# A helical minibinder for a nicotinate-nucleotide adenylyltransferase

The target is a probable nicotinate-nucleotide adenylyltransferase from Eubacteriales: MRRAIYGGSFNPIHNDHVKLALQFAEQFELDKVTLIPTHYTPLKDNSHIADGEHRYQMCLLATQGHPKLEVSDIELRREGPSYTADTIAQLMNGEDSLYLIVGADMYMTLDKWHDCQFIFDHVTILVAPRDEVDYDSLNEKYLFYREQYDCRTLIAHQAIGELSSTLVREGIAAGADVSHMIAPRVLDYIRQHDLYQ

The starting design is an 81-residue minibinder: MLNERGETPREERIRELKRSFYERYMALDDVMAQILKMSRQAERDGDKELAEALMDVVYRMLKDLMELFWAFQELIAELRR

Structure prediction before any mutation:
Amino acid sequence: MRRAIYGGSFNPIHNDHVKLALQFAEQFELDKVTLIPTHYTPLKDNSHIADGEHRYQMCLLATQGHPKLEVSDIELRREGPSYTADTIAQLMNGEDSLYLIVGADMYMTLDKWHDCQFIFDHVTILVAPRDEVDYDSLNEKYLFYREQYDCRTLIAHQAIGELSSTLVREGIAAGADVSHMIAPRVLDYIRQHDLYQ
Amino acid sequence: MLNERGETPREERIRELKRSFYERYMALDDVMAQILKMSRQAERDGDKELAEALMDVVYRMLKDLMELFWAFQELIAELRR
């Protein structure tokens, strides 16, 4: 099975998150894309972040009806810092080919991530560029990672739109109509639980 | 008729061609990586002219591989409508 890991805060998950996951599943012949909400510690100023269980539930609601998409709370259930290398180690089963979906900004920092060599040894990186991407910088990092870590990378052609969780949260707090940015079931959930007020 | 994945024969064949293409693409990427290693070795040996010539090949290969990959993705999208 060809399985991609798509980590993020998903605070909340929005339509471009789902669109990206579906497009990558089609483009790279993935059998599954596993969305994994990250853990946030209470020791930081997290006044604008929904609790992990809420973010997990919103991801479940947003991915309903998409058989290639699934959601895991594996990072939310771990104690202490949650590292992608540990997530990969827990998801390895010897039969799956693993992929890691990252945005261009995250890609530029992968060599600073905890146990990055383990990550590079066990996944192919799938890079989601944004509009007006500096491909010279991406190519330089691609070659650097290839040389230093034997990292395998595939860079997608498509740019994903400009939705962001921050725009959704700001719209809700302002009483604006955000129904075009998130799934209807997610918006209902946000209202039911008074999130992002 | 549908296969075990729920695919028509045409869909199954497209999937097989995509996977074959990705295997060939990654094999060419391995060749590029070997040339990169040769460039770094030439640099360590003090042969700056050879190191630079090999790096020019690496950059040209990376550009062409990326564009070929993207052209393939666009072609598949057009075939699936």

Two binder helices lie across the site. On one side, the target presents Glu26, Gln27, Phe28, Glu29 and Asp31. On the other, a target helix carries Tyr135, Asn139, Tyr142, Leu143, Arg146 and Glu147. Between them runs the target segment from Arg152 to His157. All structures and binding outcomes here come from a predictive model, not from experiment.

## The first helix and its charged partners

Trial 1 mutates binder Asp29 to Glu. The aspartate hydrogen-bonds to target Tyr142 and forms a salt bridge with Arg146. The mutant is a better predicted binder. Glutamate keeps both interactions, rests against Tyr142 and also pairs with target Arg152, probably because its extra methylene brings both arginines within reach. The mutation is carried forward.

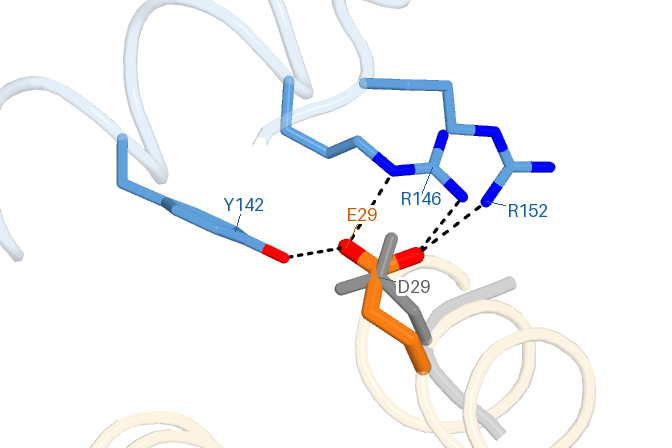
Binder Asp29 to Glu, with the old side chain gray, the new one orange, and target Tyr142, Arg146 and Arg152 blue. The close-ups each come from a single predicted structure, whose polar contacts are dashed; only those that persist from model to model count as bonds in the text.

Trial 2 changes binder Lys18 to Ala and Met66 to Gln. The lysine pairs with target Glu29 and bonds to the backbone of Glu26, while the methionine touches target Ile155. The calculation favors the pair, and both are kept. Ala18 still touches target Glu29, Gln66 hydrogen-bonds to target Asn139, and binder Arg19 engages target Glu29 and Asp31. These new polar contacts may outweigh those lost, but neither mutation can be credited alone.

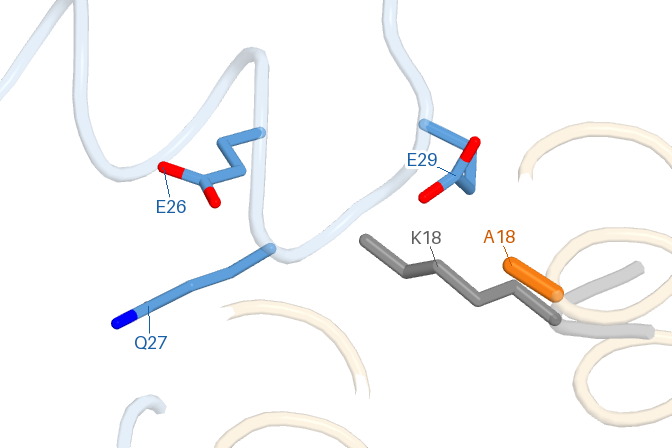
Binder Lys18 to Ala, beside target Glu26, Gln27 and Glu29.

## Around target Tyr142 and Glu26

In trial 3, binder Leu62, which lies against target Asn139, Tyr142 and Leu143, becomes Asn. Predicted binding is about the same, so leucine stays. The asparagine hydrogen-bonds to target Asn139 as binder Gln66 loses that bond. New salt bridges to target Glu147 and Asp150 may offset the lost nonpolar contact.

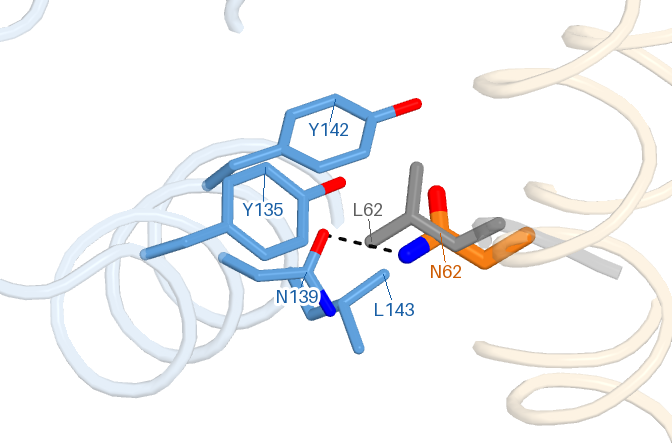
Binder Leu62 to Asn, with target Tyr135, Asn139, Tyr142 and Leu143.

Trial 4 mutates binder Glu29 to His, replacing a partner of target Tyr142, Arg146 and Arg152. This design is predicted to bind more weakly than the best design so far. Histidine holds the tyrosine but pairs with neither arginine, suggesting that negative charge matters here beyond the hydrogen bond.

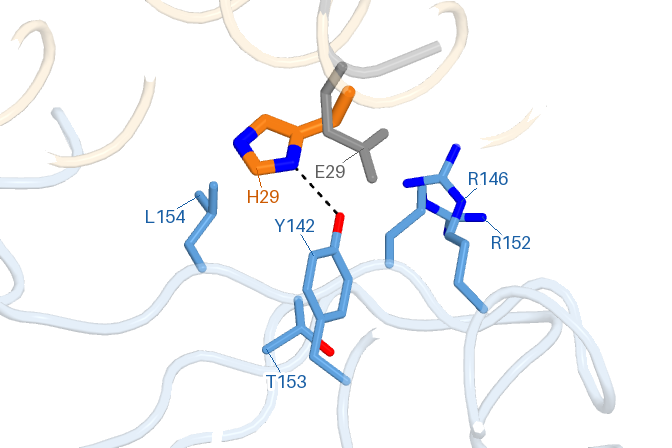
Binder Glu29 to His, among target Tyr142, Arg146, Arg152, Thr153 and Leu154.

Trial 5 returns binder Ala18 to Lys and Glu29 to Asp. The alanine touches the target's Glu29, and the binder's glutamate bridges both target arginines. By the model, the result is far less likely to bind. Lysine recovers its original contacts, while aspartate misses target Arg152. The shorter reach probably contributes, in line with trial 1, though the lysine may share the cost.

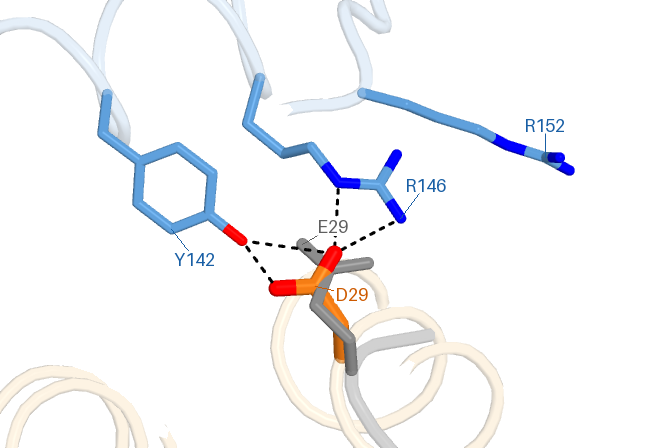
Binder Glu29 to Asp, facing target Tyr142, Arg146 and Arg152.

Trial 6 changes binder Ala77, which only grazes target Glu26, to Gly. The calculation has no real preference, and alanine stays. Glycine makes equally little contact, so this position seems peripheral.

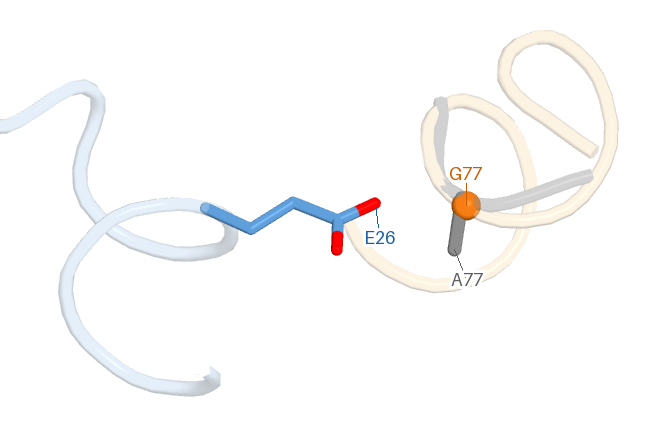
Binder Ala77 to Gly, near target Glu26.

Trial 7 combines binder Asp30 to Lys with Leu62 to Asn. The aspartate pairs with target Arg146 and Arg152, and the leucine covers target Asn139, Tyr142 and Leu143. Predicted binding hardly moves, and neither mutation is kept. Lys30 makes almost no contact, binder Glu29 loses target Arg152, and Asn62 again bonds to target Asn139. A new bridge from binder Lys37 to target Asp150 may compensate; the acid at 30 appears dispensable in this setting.

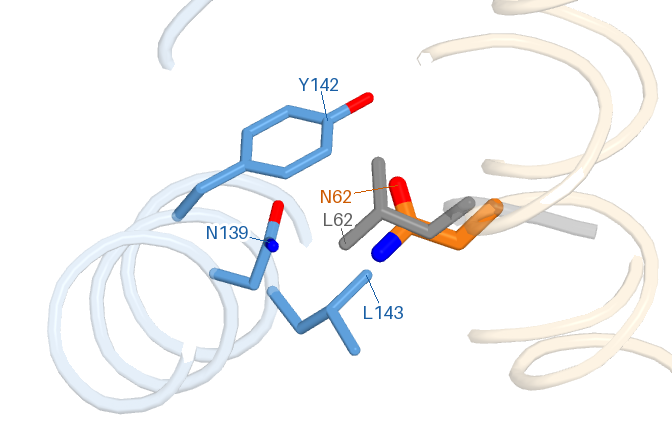
Binder Leu62 to Asn, against target Asn139, Tyr142 and Leu143.

## Target Phe28, the helix face and the central strand

Trial 8 mutates binder Tyr59 to Lys and Phe69 to Met. The two rings touch target Leu143 and Phe28, respectively. The new design is predicted to bind more tightly and becomes the best design so far. Met69 stays on Phe28, Lys59 scarcely reaches Leu143, and binder Arg44 gains a salt bridge to target Glu147. The contacts do not clearly explain the gain or show which mutation supplies it.

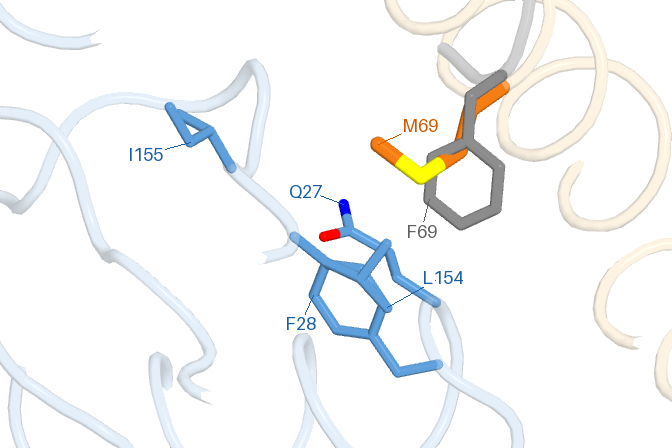
Binder Phe69 to Met, with target Gln27, Phe28, Leu154 and Ile155.

Trial 9 changes binder Ala33 to Gln and Arg40 to Asn, where the old residues rest on target Arg146 and Glu147, respectively. The variant is about as good a predicted binder and is not adopted. Both contacts persist, and Gln33 adds a bond to the Arg146 backbone, perhaps balanced by loss of the binder's Arg44 salt bridge.

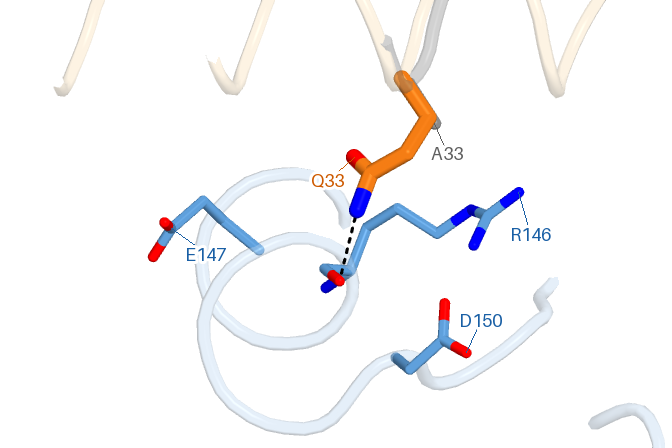
Binder Ala33 to Gln, beside target Arg146, Glu147 and Asp150.

Trial 10 mutates binder Leu36 to Lys and Trp70 to Ile. The leucine touches target Leu143, Arg146 and Glu147. The tryptophan lies against target Tyr135, Ala156 and His157 and hydrogen-bonds to the backbone of Ile155. The calculation strongly disfavors this pair. Lys36 gains a salt bridge to Glu147, but Ile70 reaches only His157. Losing the broad indole ring is a plausible cause, although a charge beside target Leu143 may also hurt.

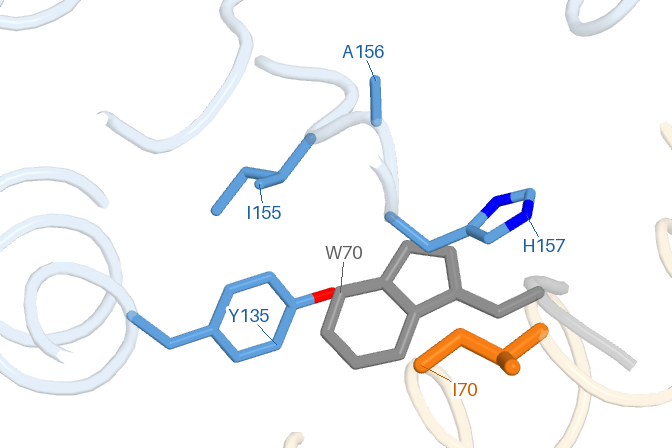
Binder Trp70 to Ile, with target Tyr135, Ile155, Ala156 and His157.

Trial 11 shortens binder Leu62 to Val where it meets target Asn139, Tyr142 and Leu143. Modelled binding is essentially unchanged, and leucine remains. Valine touches the same residues, so a smaller nonpolar group seems sufficient.

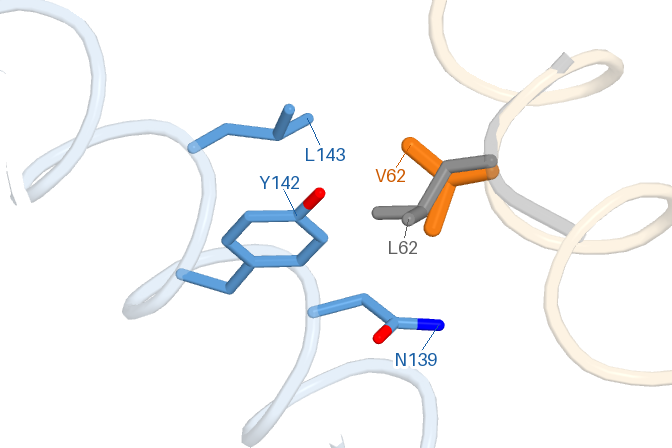
Binder Leu62 to Val, against target Asn139, Tyr142 and Leu143.

Trial 12 changes binder Lys59, in marginal contact with target Leu143, to Val. The two designs are about equally likely to bind, by the model, and lysine stays. Valine also just brushes Leu143, suggesting that the gain in trial 8 does not depend on a positive charge here.

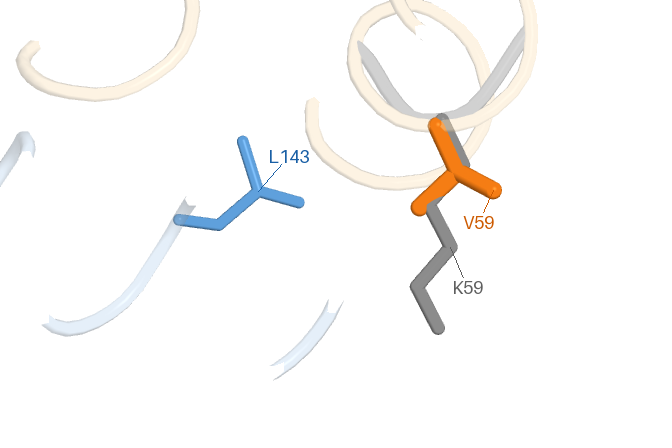
Binder Lys59 to Val, near target Leu143.

In trial 13, binder Tyr25, which leans on target Leu154, becomes Leu. The prediction stays level, and tyrosine is retained. Leucine largely gives up the contact, which therefore seems to contribute little.

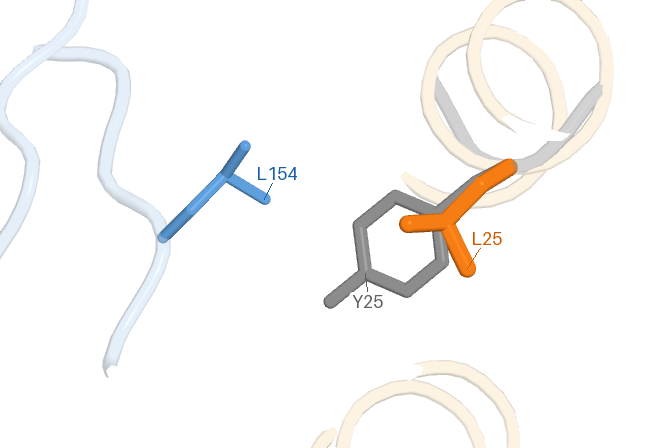
Binder Tyr25 to Leu, beside target Leu154.

## Across the site, from target Gln27 to Asn139

Trial 14 mutates binder Trp70 to Asn and Gln73 to Leu. The tryptophan spans target Tyr135 and Ile155 through His157, and the glutamine touches target Gln27. The result is a poorer predicted binder. Asn70 hydrogen-bonds to His157 and Leu73 touches Gln27 and His157, but the other tryptophan contacts vanish, and binder Met69 leaves target Phe28. A small amide probably cannot replace the ring, though the two mutations are not separated.

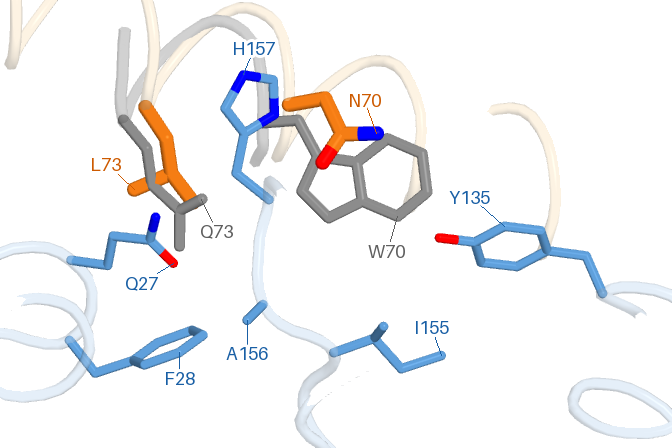
Binder Trp70 to Asn and Gln73 to Leu, with target Gln27, Phe28, Tyr135 and Ile155 through His157.

Trial 15 changes binder Tyr22 to Phe and Glu29 to Arg. The tyrosine bonds to the backbone of target Gln27 and touches target Phe28, Glu29 and Leu154; the binder's glutamate holds target Tyr142 and both arginines. Binding is predicted to be far weaker. Phe22 keeps only Phe28. Arg29 touches Tyr142 and bonds to the backbone of target Thr153, but the position's salt bridges are gone. Charge repulsion is a likely cause, and the missing hydroxyl may add to it.

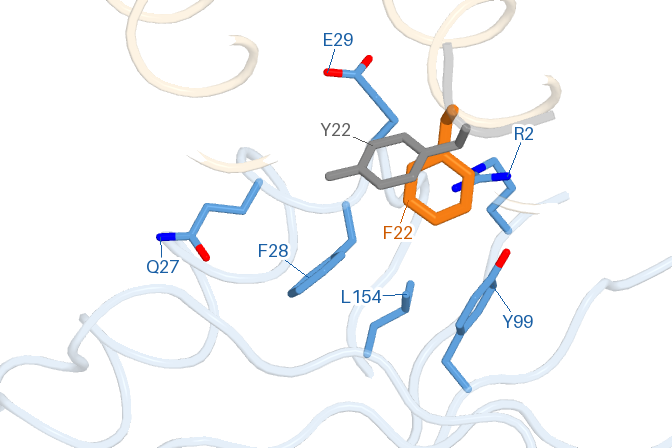
Binder Tyr22 to Phe, among target Arg2, Gln27, Phe28, Glu29, Tyr99 and Leu154.

Trial 16 mutates binder Arg40 to Lys and Gln66 to Leu. The arginine touches target Glu147, and the glutamine bonds to target Asn139. The calculation is indifferent, so neither is kept. Lys40 stays on Glu147, while Leu66 trades the hydrogen bond for contact with target Ile155. Position 66 apparently accepts either kind of interaction.

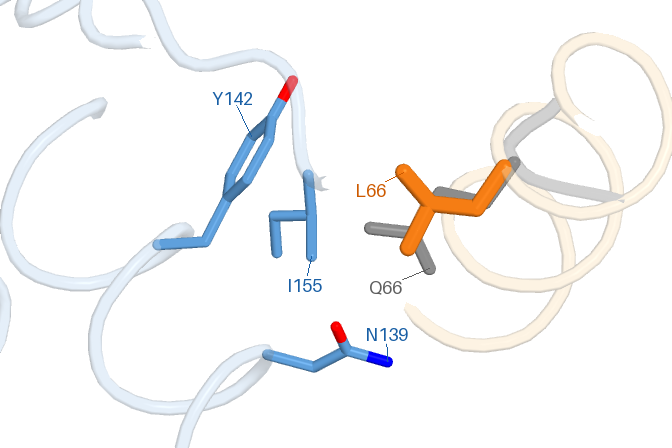
Binder Gln66 to Leu, with target Asn139, Tyr142 and Ile155.

Trial 17 changes binder Trp70 to Lys and Gln73 to Glu, replacing the ring beside target Tyr135 and the amide on target Gln27. This variant is disfavored by the calculation. Glu73 hydrogen-bonds to target Gln27 and the backbones of His157 and Gln158, while Lys70 touches only His157. The added bonds seemingly fail to repay the loss of tryptophan.

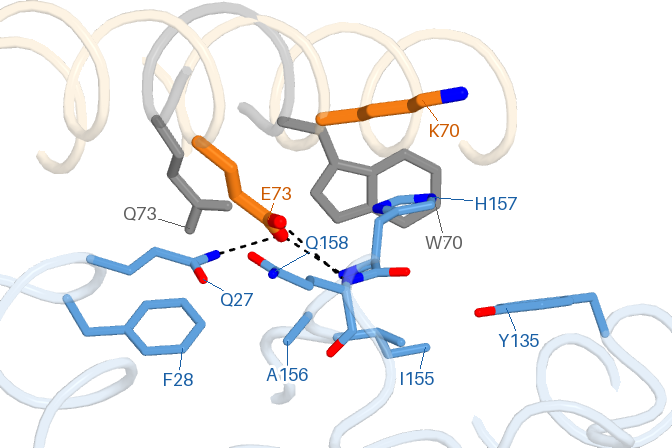
Binder Trp70 to Lys and Gln73 to Glu, with target Gln27, Phe28, Tyr135 and Ile155 through Gln158.

Trial 18 combines binder Leu62 to Val with Trp70 to Thr. The leucine sits on the target helix, and the tryptophan spans target Tyr135 and Ile155 through His157. The model finds this design less likely to bind. Valine preserves the leucine's contacts, but Thr70 keeps only His157, and binder Met69 loses target Phe28. Since the valine alone is neutral in trial 11, the tryptophan's removal is probably responsible.

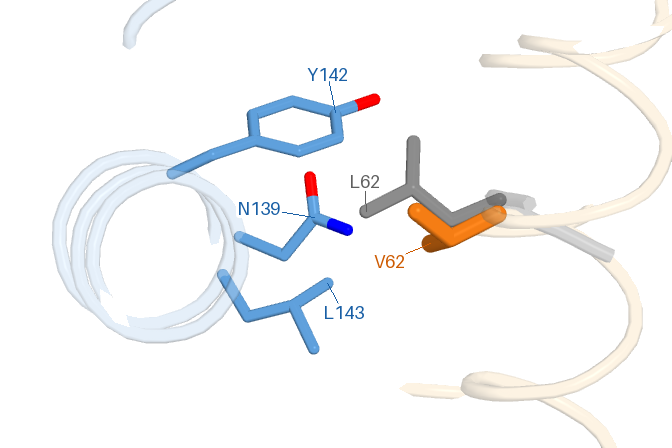
Binder Leu62 to Val, beside target Asn139, Tyr142 and Leu143.

## The whole interface

The best design overall comes from trial 8 and carries Lys18 to Ala, Asp29 to Glu, Tyr59 to Lys, Met66 to Gln and Phe69 to Met. It is a far better predicted binder than the start, with a confidently modelled interface.

Its sequence is: MLNERGETPREERIRELARSFYERYMALEDVMAQILKMSRQAERDGDKELAEALMDVVKRMLKDLQELMWAFQELIAELRR

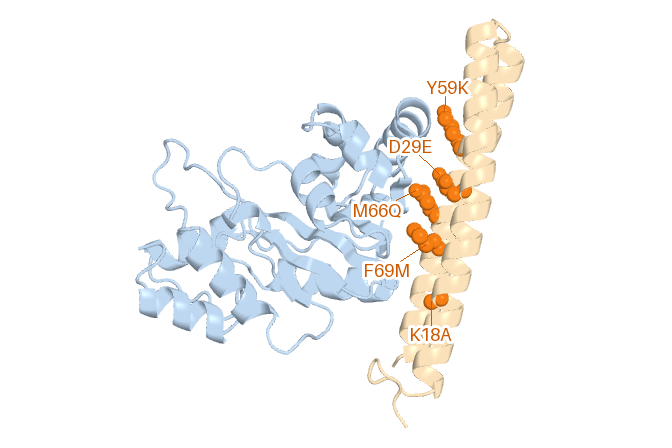
The final complex, with the target pale blue, the binder pale orange and side chains that differ from the start as orange spheres.

The predictions favor two anchors on the binder. One is glutamate at 29, long enough to pair with both target Arg146 and Arg152 while bonding to Tyr142. The other is tryptophan at 70, covering target Tyr135, Ala156 and His157 and bonding to the Ile155 backbone. They also favor binder Ala18 with Gln66, and Lys59 with Met69, though these gains are seen only as pairs. Binder Tyr22 and Leu36 are prudent to keep, since each is replaced only alongside an anchor, with a large predicted loss.

Binder positions 25, 30, 33, 40, 59, 62, 66 and 77 tolerate the substitutions tried, and extra hydrogen bonds do not reliably improve the prediction. What the calculation disfavors is a shorter, neutral or positive side chain at 29, and every tested design that gives up the tryptophan at 70.